# Mutations in a nanobody designed against a phage XkdN-like protein

The target is a phage XkdN-like protein from Oscillospiraceae, possibly a single domain of it.

Target sequence: MNLTEMLLASDISEFSMPERELEIKRLSNLYRHPFVITFRAIRPDEEEEIQRDCMTITKDGVDLDSSRMKYSTAAKCILSPDIRNKELQKKFNAENHMELLKKMFLIGEVSAVYDQIQELSGYGKDKVEEIKNL

The site combines a strand-and-loop segment (target M55 to L64), neighbouring helices (including Q51, M69, K70 and Y114 to E119) and the loop from Y123 to K125. The binder is a 113-residue nanobody.

Starting sequence: EVQLVESGGGVVQPGGSLRLSCVASRIIIGRHFMAWYRQTPGNQRDWLATILINGGLIYADSVKGRFTVSRDNAKNTVYLQMNSLRPEDTALYYCRDLLEDYWGQGTLVTVSS

The two are predicted to dock like this:
């Protein structure tokens, strides 16, 4: 059975983006309970949109709004807590999920989550191996 | 905390070639936007090229076709291959991490006839 036939026979619901957990120790201490967020790898179309919004290319170089890129990436990829939950936003006096994210987490915590999302998305190491013997 | 160390600079004749290296510590270069700049005394730093996280390459018009950026994730190193060098390429060359905004200390390239 070739790869196309194998893929066609597979249950598409088995395909999901990789997920990972990270404990936010500050919040674990605050609530006296493990505060563990869950996030996924970024999708290519999501990454393209974020880059378009955060990056400007000119004759003098590339200007990158790195803070906005990190926050936007985290906002796209965080699965738990559900920052899009309207009741949670109301509880924190946030008008939207981005404001909620900024109210709940320190900049260094968002940066750490961003780094994990990048690793989970396969950047910076080989996820593909060349077949040498053929 | 992040360190970027450039090397490979030196003296070369016009028309010659050099390859510069930028070795990073405390970051993984494949997860960052990396760029090369150069500076002559009394002038602002000039952008040369940027390598994106996805491997995309963007070059300044002044060096396009002569300079090439590459990356080796296993060695955590970004390279600048400089060909067809000219006396006006004489400068101190820096690498930069755009995501965290760190600069190396630079490596000197001298192109003399």
């Amino acid at each position: 059975m070739n790869l196309t036939e194998m893929l066609l026979a597979s249950d598409i619901s088995e395909f999901s983006m990789p997920e990972r957990e990270l404990e936010i120790k500050r919040l674990s201490n605050l609530y006296r309970h493990p505060f563990v967020i869950t996030f996924r790898a970024i999708r290519p179309d999501e990454e393209e949109e974020i880059q378009r919004d955060c990056m400007t290319i000119t004759k003098d170089g590339v200007d990158l709004d790195s803070s906005r890129m990190k926050y936007s990436t985290a906002a796209k990829c965080i699965l738990s807590p559900d920052i899009r939950n309207k009741e949670l936003q109301k509880k924190f006096n946030a008008e939207n999920h981005m404001e909620l994210l900024k109210k709940m987490f320190l900049i260094g915590e968002v940066s750490a989550v961003y780094d994990q999302i990048q690793e989970l998305s396969g950047y910076g190491k080989d996820k593909v191996e060349e077949i040498k013997n053929l | 905390e992040v360190q970027l160390v450039e090397s490979g600079g030196g003296v070369v004749q016009p028309g010659g070639s050099l390859r510069l290296s930028c070795v990073a510590s405390r970051i993984i270069i494949g997860r960052h936007f990396m760029a090369w700049y150069r500076q002559t005394p009394g002038n602002q730093r000039d952008w040369l090229a940027t390598i994106l996280i996805n491997g995309g390459l963007i070059y300044a018009d002044s060096v396009k076709g002569r300079f090439t950026v590459s990356r080796d994730n296993a060695k955590n190193t970004v390279y600048l291959q400089m060909n067809s060098l000219r006396p006006e390429d004489t400068a101190l060359y820096y690498c930069r991490d755009l995501l965290e905004d760190y600069w190396g200390q630079g490596t000197l390239v001298t192109v003399s006839s």

All structures and binding effects described here are computed predictions, not laboratory measurements. Residues are numbered sequentially along each chain, without an antibody numbering scheme. Mutations are always in the binder, and each design is compared with the parent, the best design up to that point.

## 1. L98A

L98A, in CDR3, ranks lower than the starting design. The leucine rests against target V62, whereas alanine only grazes target L64 and S66. Binder W47 also loses target K59, and binder L99 loses target K70. A methyl group is probably too short to reach the hydrophobic strand.

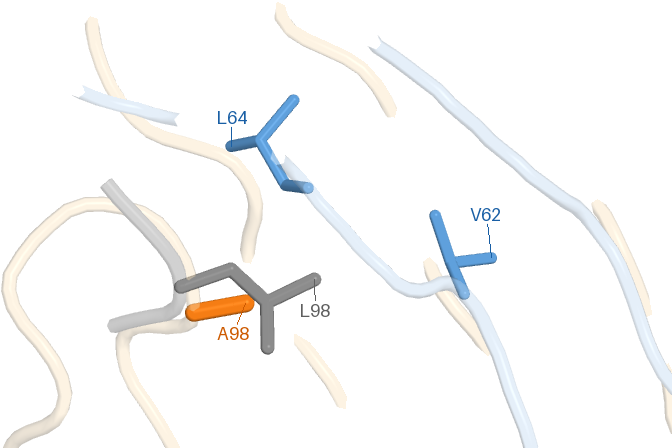
L98A beside target V62 and L64, with the old side chain in gray, the new one in orange and target residues in blue. In every panel, a dashed line is a polar contact in that particular model; the text counts only contacts that most of the models share.

## 2. G30R, L52V, I53V, L99N

The combination of G30R, L52V, I53V and L99N is predicted to be harmful. In CDR1, R30 finds no steady partner. The two CDR2 valines retain only faint contact with target M55 and Y123. In CDR3, N99 keeps target L64 and the backbone hydrogen bond to target S66, but gives up the leucine's contacts with target K70 and Y114. Reduced nonpolar contact is a plausible cause, although no mutation is isolated.

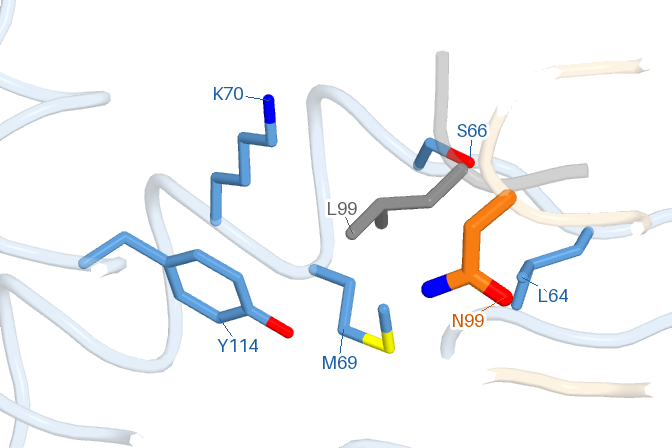
L99N with target L64, S66, M69, K70 and Y114.

## 3. I28L, G30Y, N54L, L99R

With I28L, G30Y, N54L and L99R, the design ranks far lower. In the parent, I28, G30 and N54 lie at or near target Y123 and G124, and L99 touches target L64, S66, K70 and Y114. The variant cannot be placed reliably on the target, so contacts cannot explain the result. An arginine near target K70 might be repelled, but this is conjecture.

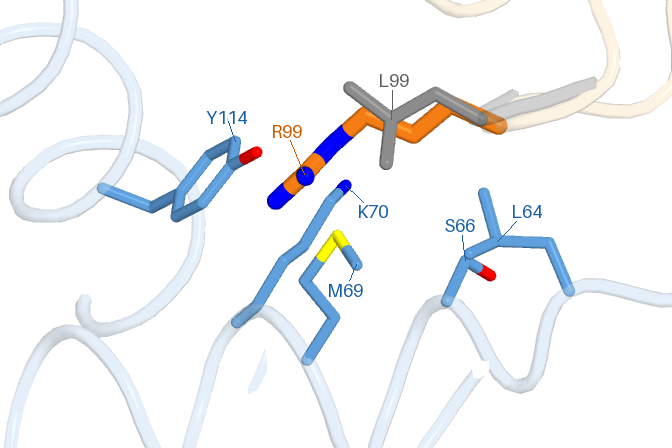
L99R, laid onto the parent's pose, with target L64, S66, K70 and Y114.

## 4. I53P

I53P, in CDR2, is predicted to bind more tightly and becomes the parent. Proline lies against target Y123, as isoleucine does. The new contacts appear elsewhere: binder N54 settles against the same tyrosine, and binder R31 forms a salt bridge with target D115. Proline restricts the backbone and often sits well against aromatic rings, so the loop may fit this surface better.

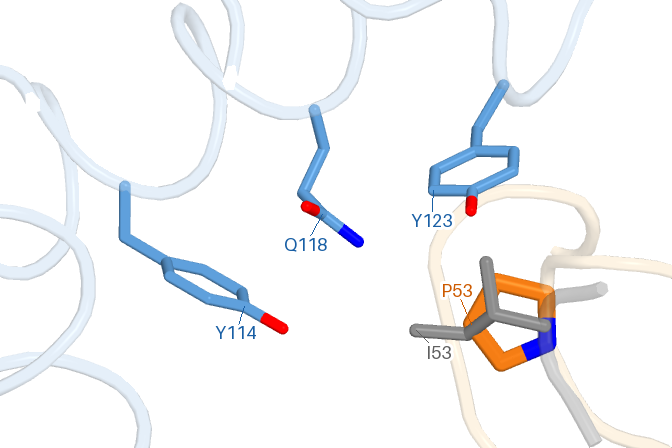
I53P with target Y114, Q118 and Y123.

## 5. L98V

By the score, L98V is far inferior. The parent's leucine spans target V62 and L64, but valine holds only L64, and the binder shifts on the target. Binder R31 exchanges its salt bridges with target D115 and E119 for one with target E47. The shorter, β-branched side chain apparently cannot support the parent's orientation.

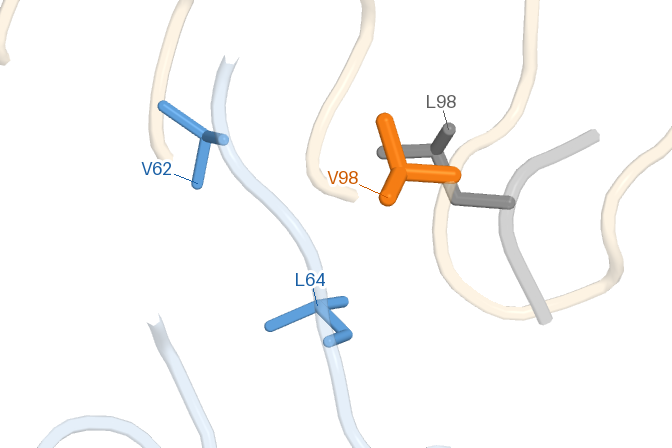
L98V with target V62 and L64.

## 6. G30D, R31D, F33Y, L52P

Together, G30D, R31D, F33Y and L52P rank lower. Hydrogen bonds form from D30 to the backbone of target G124, from D31 to target Q118 and from Y33 to target Q51. However, D31 cannot replace the arginine's salt bridges with target D115 and E119, and P52 loses the leucine's contact with target M55. Those losses, with added negative charge near an acidic helix, may outweigh the new bonds.

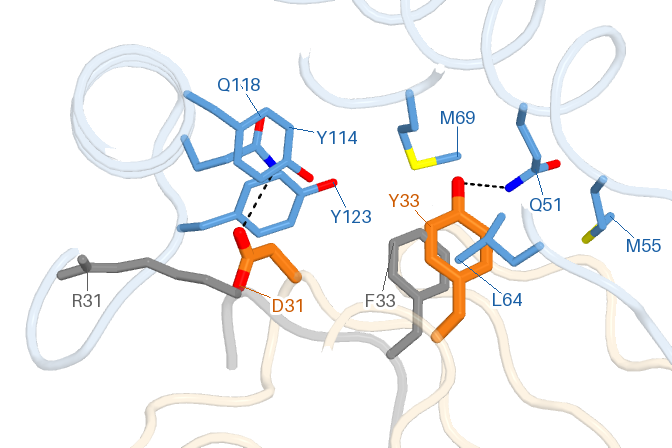
R31D and F33Y with target Q51, M55, L64, M69, Q118 and Y123.

## 7. L98I

L98I is predicted to bind more weakly. Like valine, isoleucine keeps target L64 and loses V62, and the binder moves. Binder R31 again leaves target D115 and E119 for E47, while binder E100 comes close to the like-charged target D115. Since isoleucine and leucine are isomers, shape seems to matter here beyond size alone.

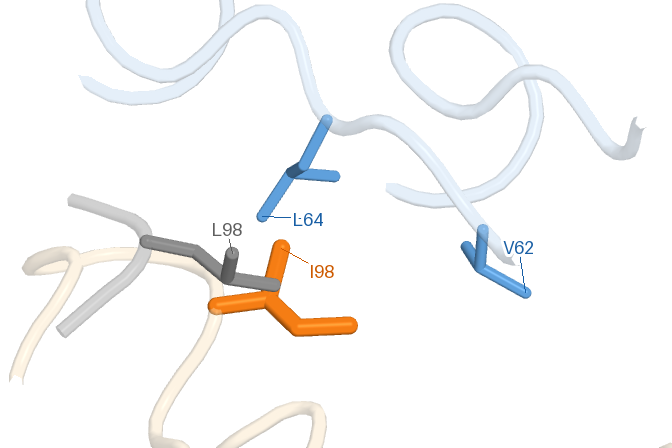
L98I with target V62 and L64.

## 8. L99G

L99G is predicted to be harmful. Leucine contacts target L64, S66 and Y114 and makes a backbone hydrogen bond to S66. Glycine only brushes L64 and S66, and the hydrogen bond disappears. Binder L98 also loses target L64, and binder R31 its bridge to target D115. The side chain probably both covers the surface and steadies the CDR3 backbone.

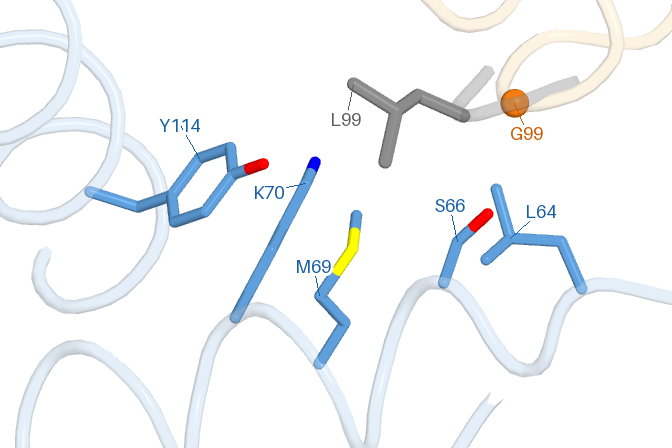
L99G with target L64, S66, M69, K70 and Y114.

## 9. E100N

E100N, in CDR3, ranks far below the parent. Glutamate forms a salt bridge with target K70, which the shorter, neutral asparagine hardly reaches. Binder R31 also trades target D115 and E119 for E47, and new hydrogen bonds from it to target Q118 and Y123 do not compensate. The charge pair with K70 appears to be an important anchor.

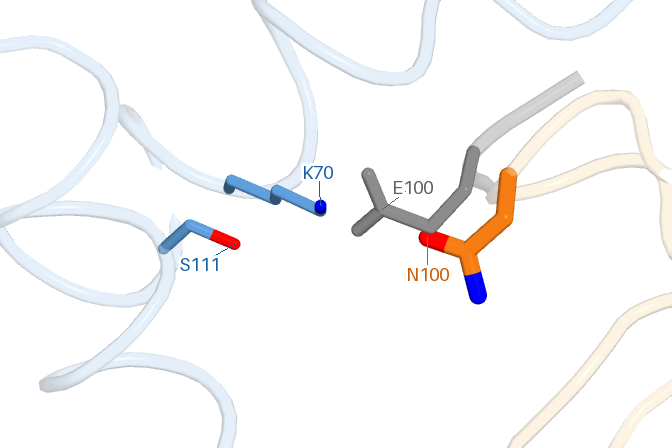
E100N with target K70 and S111.

## 10. P53L

P53L is predicted to be harmless, ranking about level with the parent, which is retained. Leucine takes over the contact with target Y123, and binder F33 gains target Q51. The R31 bridge to target D115 and the N54 contact with Y123 both vanish. Neither those contacts nor proline's rigidity therefore seems essential, and the contacts leave the gain in design 4 only partly explained.

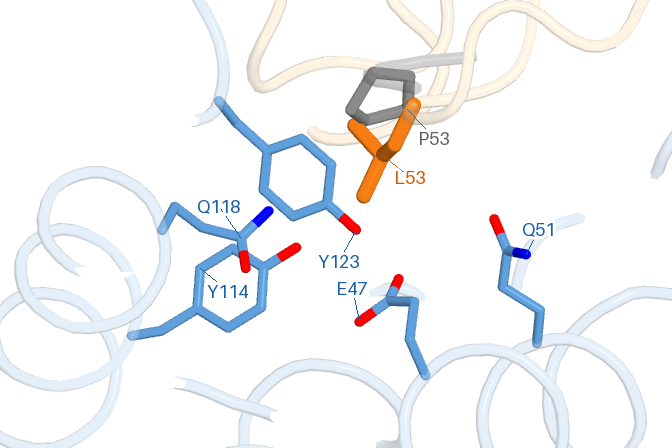
P53L with target E47, Q51, Y114, Q118 and Y123.

## 11. L52W

L52W, in CDR2, is superior by the score and is carried forward. Leucine contacts target M55, while tryptophan covers both M55 and I57 and hydrogen-bonds to target Q51. Binder F33 also gains Q51, though binder I58 loses its hold on I57. The indole probably suits this spot because it offers a broad nonpolar face with a hydrogen-bond donor at its edge.

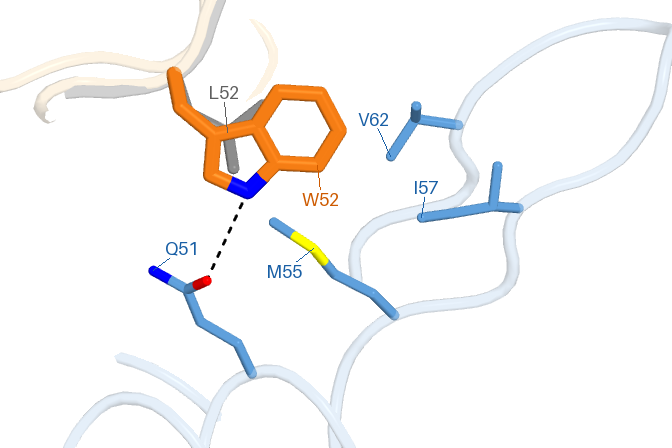
L52W with target Q51, M55, I57 and V62.

## 12. I28D, F33Y, I58Y, E100D

The set I28D, F33Y, I58Y and E100D ranks higher, and all four mutations pass into the new parent. D28 stays against target G124 and adds a hydrogen bond to the backbone of target K125. Y33 preserves the phenylalanine's contacts with target M55, L64 and M69 and hydrogen-bonds to target Q51. Y58 reaches target I57, which the parent's isoleucine only skims, and D100 keeps the salt bridge with target K70.

Binder R31 loses its bridge to target E119 and its hydrogen bond to the backbone of target Y123. Adding polar bonds while keeping nonpolar contact may explain the net gain, but no single mutation can be credited.

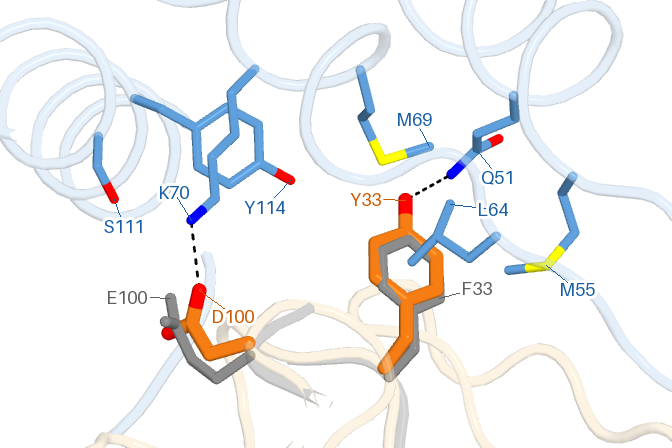
F33Y and E100D with target Q51, M55, L64, M69 and K70.

## 13. R31Y, T50I, L98F, D100N

Combining R31Y, T50I, L98F and D100N is predicted to be very harmful. The model finds no dependable binding arrangement, so the new contacts are unknown. The mutations remove the charges that pair with target D115 and K70, and alter positions 50 and 98, both near target V62. The result is consistent with design 9, but the cause cannot be assigned.

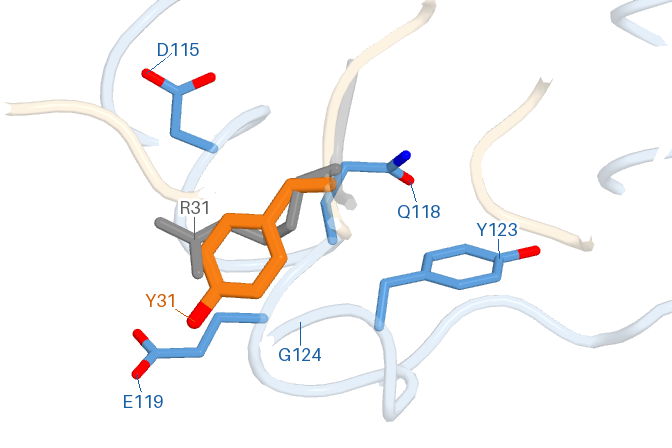
R31Y with target D115, Q118, E119, Y123 and G124.

## 14. G30I, P53R, Y58I, L99F

A design carrying G30I, P53R, Y58I and L99F is far inferior by the score. I30 remains peripheral, and I58 keeps target I57. R53 retains target Y123 and adds a salt bridge to target E47 and a hydrogen bond to target Y114. F99 preserves the leucine's contacts and adds target L64. Elsewhere, binder D28 leaves target G124 and K125, and binder R31 loses its bridge to target D115. Disturbance of CDR1 may contribute, but the contacts do not explain so large a drop.

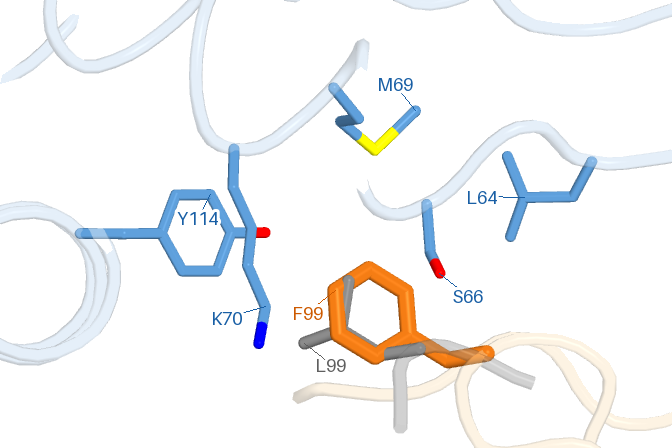
L99F with target L64, S66, M69, K70 and Y114.

## 15. Y33M

Y33M, in CDR1, is predicted to weaken binding. Methionine keeps target L64 and M69 but loses target M55 and the hydrogen bond to target Q51. Binder W52 gains L64 and M69 while leaving target I57. A flexible side chain seems a poor substitute for tyrosine here, although the contributions of ring and hydroxyl are not separated.

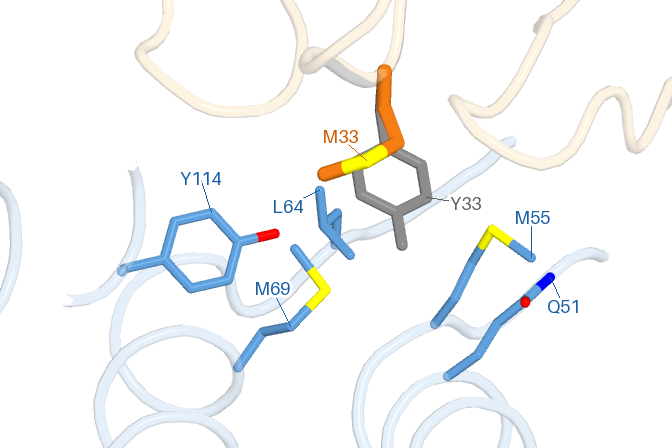
Y33M with target Q51, M55, L64, M69 and Y114.

## 16. D28Y, P53T, Y58R, L99F

D28Y, P53T, Y58R and L99F together rank far lower. Y28 lies against target G124 and K125 without the aspartate's hydrogen bond. T53 and R58 keep target Y123 and I57, respectively, and F99 again adds target L64. Binder R31 loses target D115 and E119, and binder W52 loses I57. These losses may contribute. L99F is shared with design 14, which makes it a suspect, but it is never tested alone.

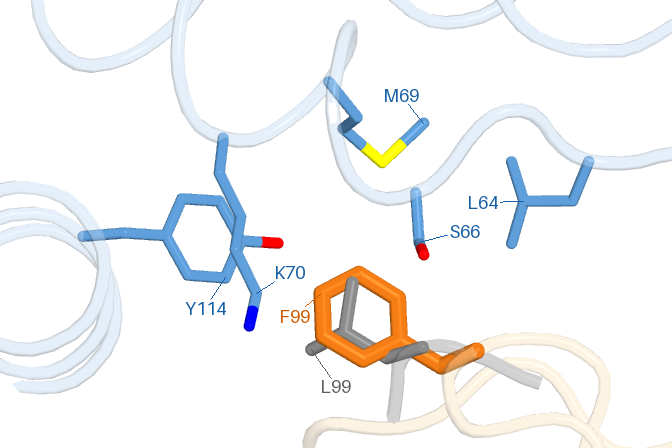
L99F with target L64, S66, M69, K70 and Y114.

## The final design and what the target wants

Design 12 is the best overall. It carries I28D, F33Y, L52W, I53P, I58Y and E100D, ranks far above the starting design and has a confidently predicted interface.

Final sequence: EVQLVESGGGVVQPGGSLRLSCVASRIDIGRHYMAWYRQTPGNQRDWLATIWPNGGLYYADSVKGRFTVSRDNAKNTVYLQMNSLRPEDTALYYCRDLLDDYWGQGTLVTVSS

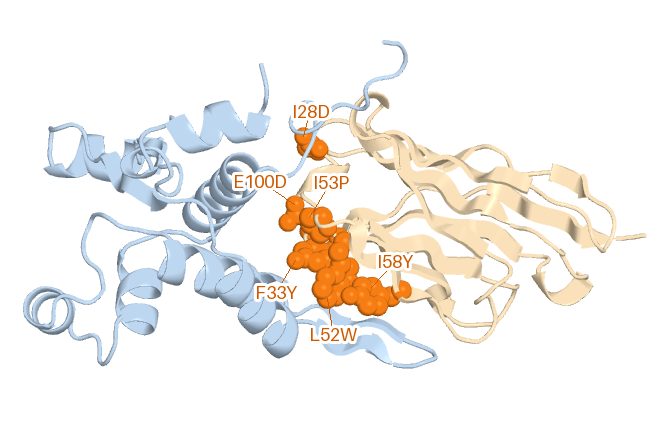
The final complex, with the target in pale blue, the binder in pale orange and side chains that differ from the start as orange spheres.

The predictions favor aromatic coverage of the hydrophobic patch formed by target M55, I57, L64 and M69. Binder W52 and Y33 supply it, each having a polar group able to bond with target Q51, while Y58 and framework W47 extend the contact along the strand segment. In CDR3, they favor leucine at 98, spanning target V62 and L64, and leucine at 99, against target Y114 with its backbone bonded to target S66.

Around this core, the predictions favor an acidic residue at binder position 100, opposite target K70, and proline or leucine at 53, against target Y123. R31 facing the acidic helix and D28 beside target K125 also appear suitable, though neither is tested alone.

The predictions disfavor small or β-branched residues at 98, glycine at 99, methionine at 33 and loss of the charge at 100. Extra contacts at a mutated position do not ensure a better rank, particularly when established contacts elsewhere are lost.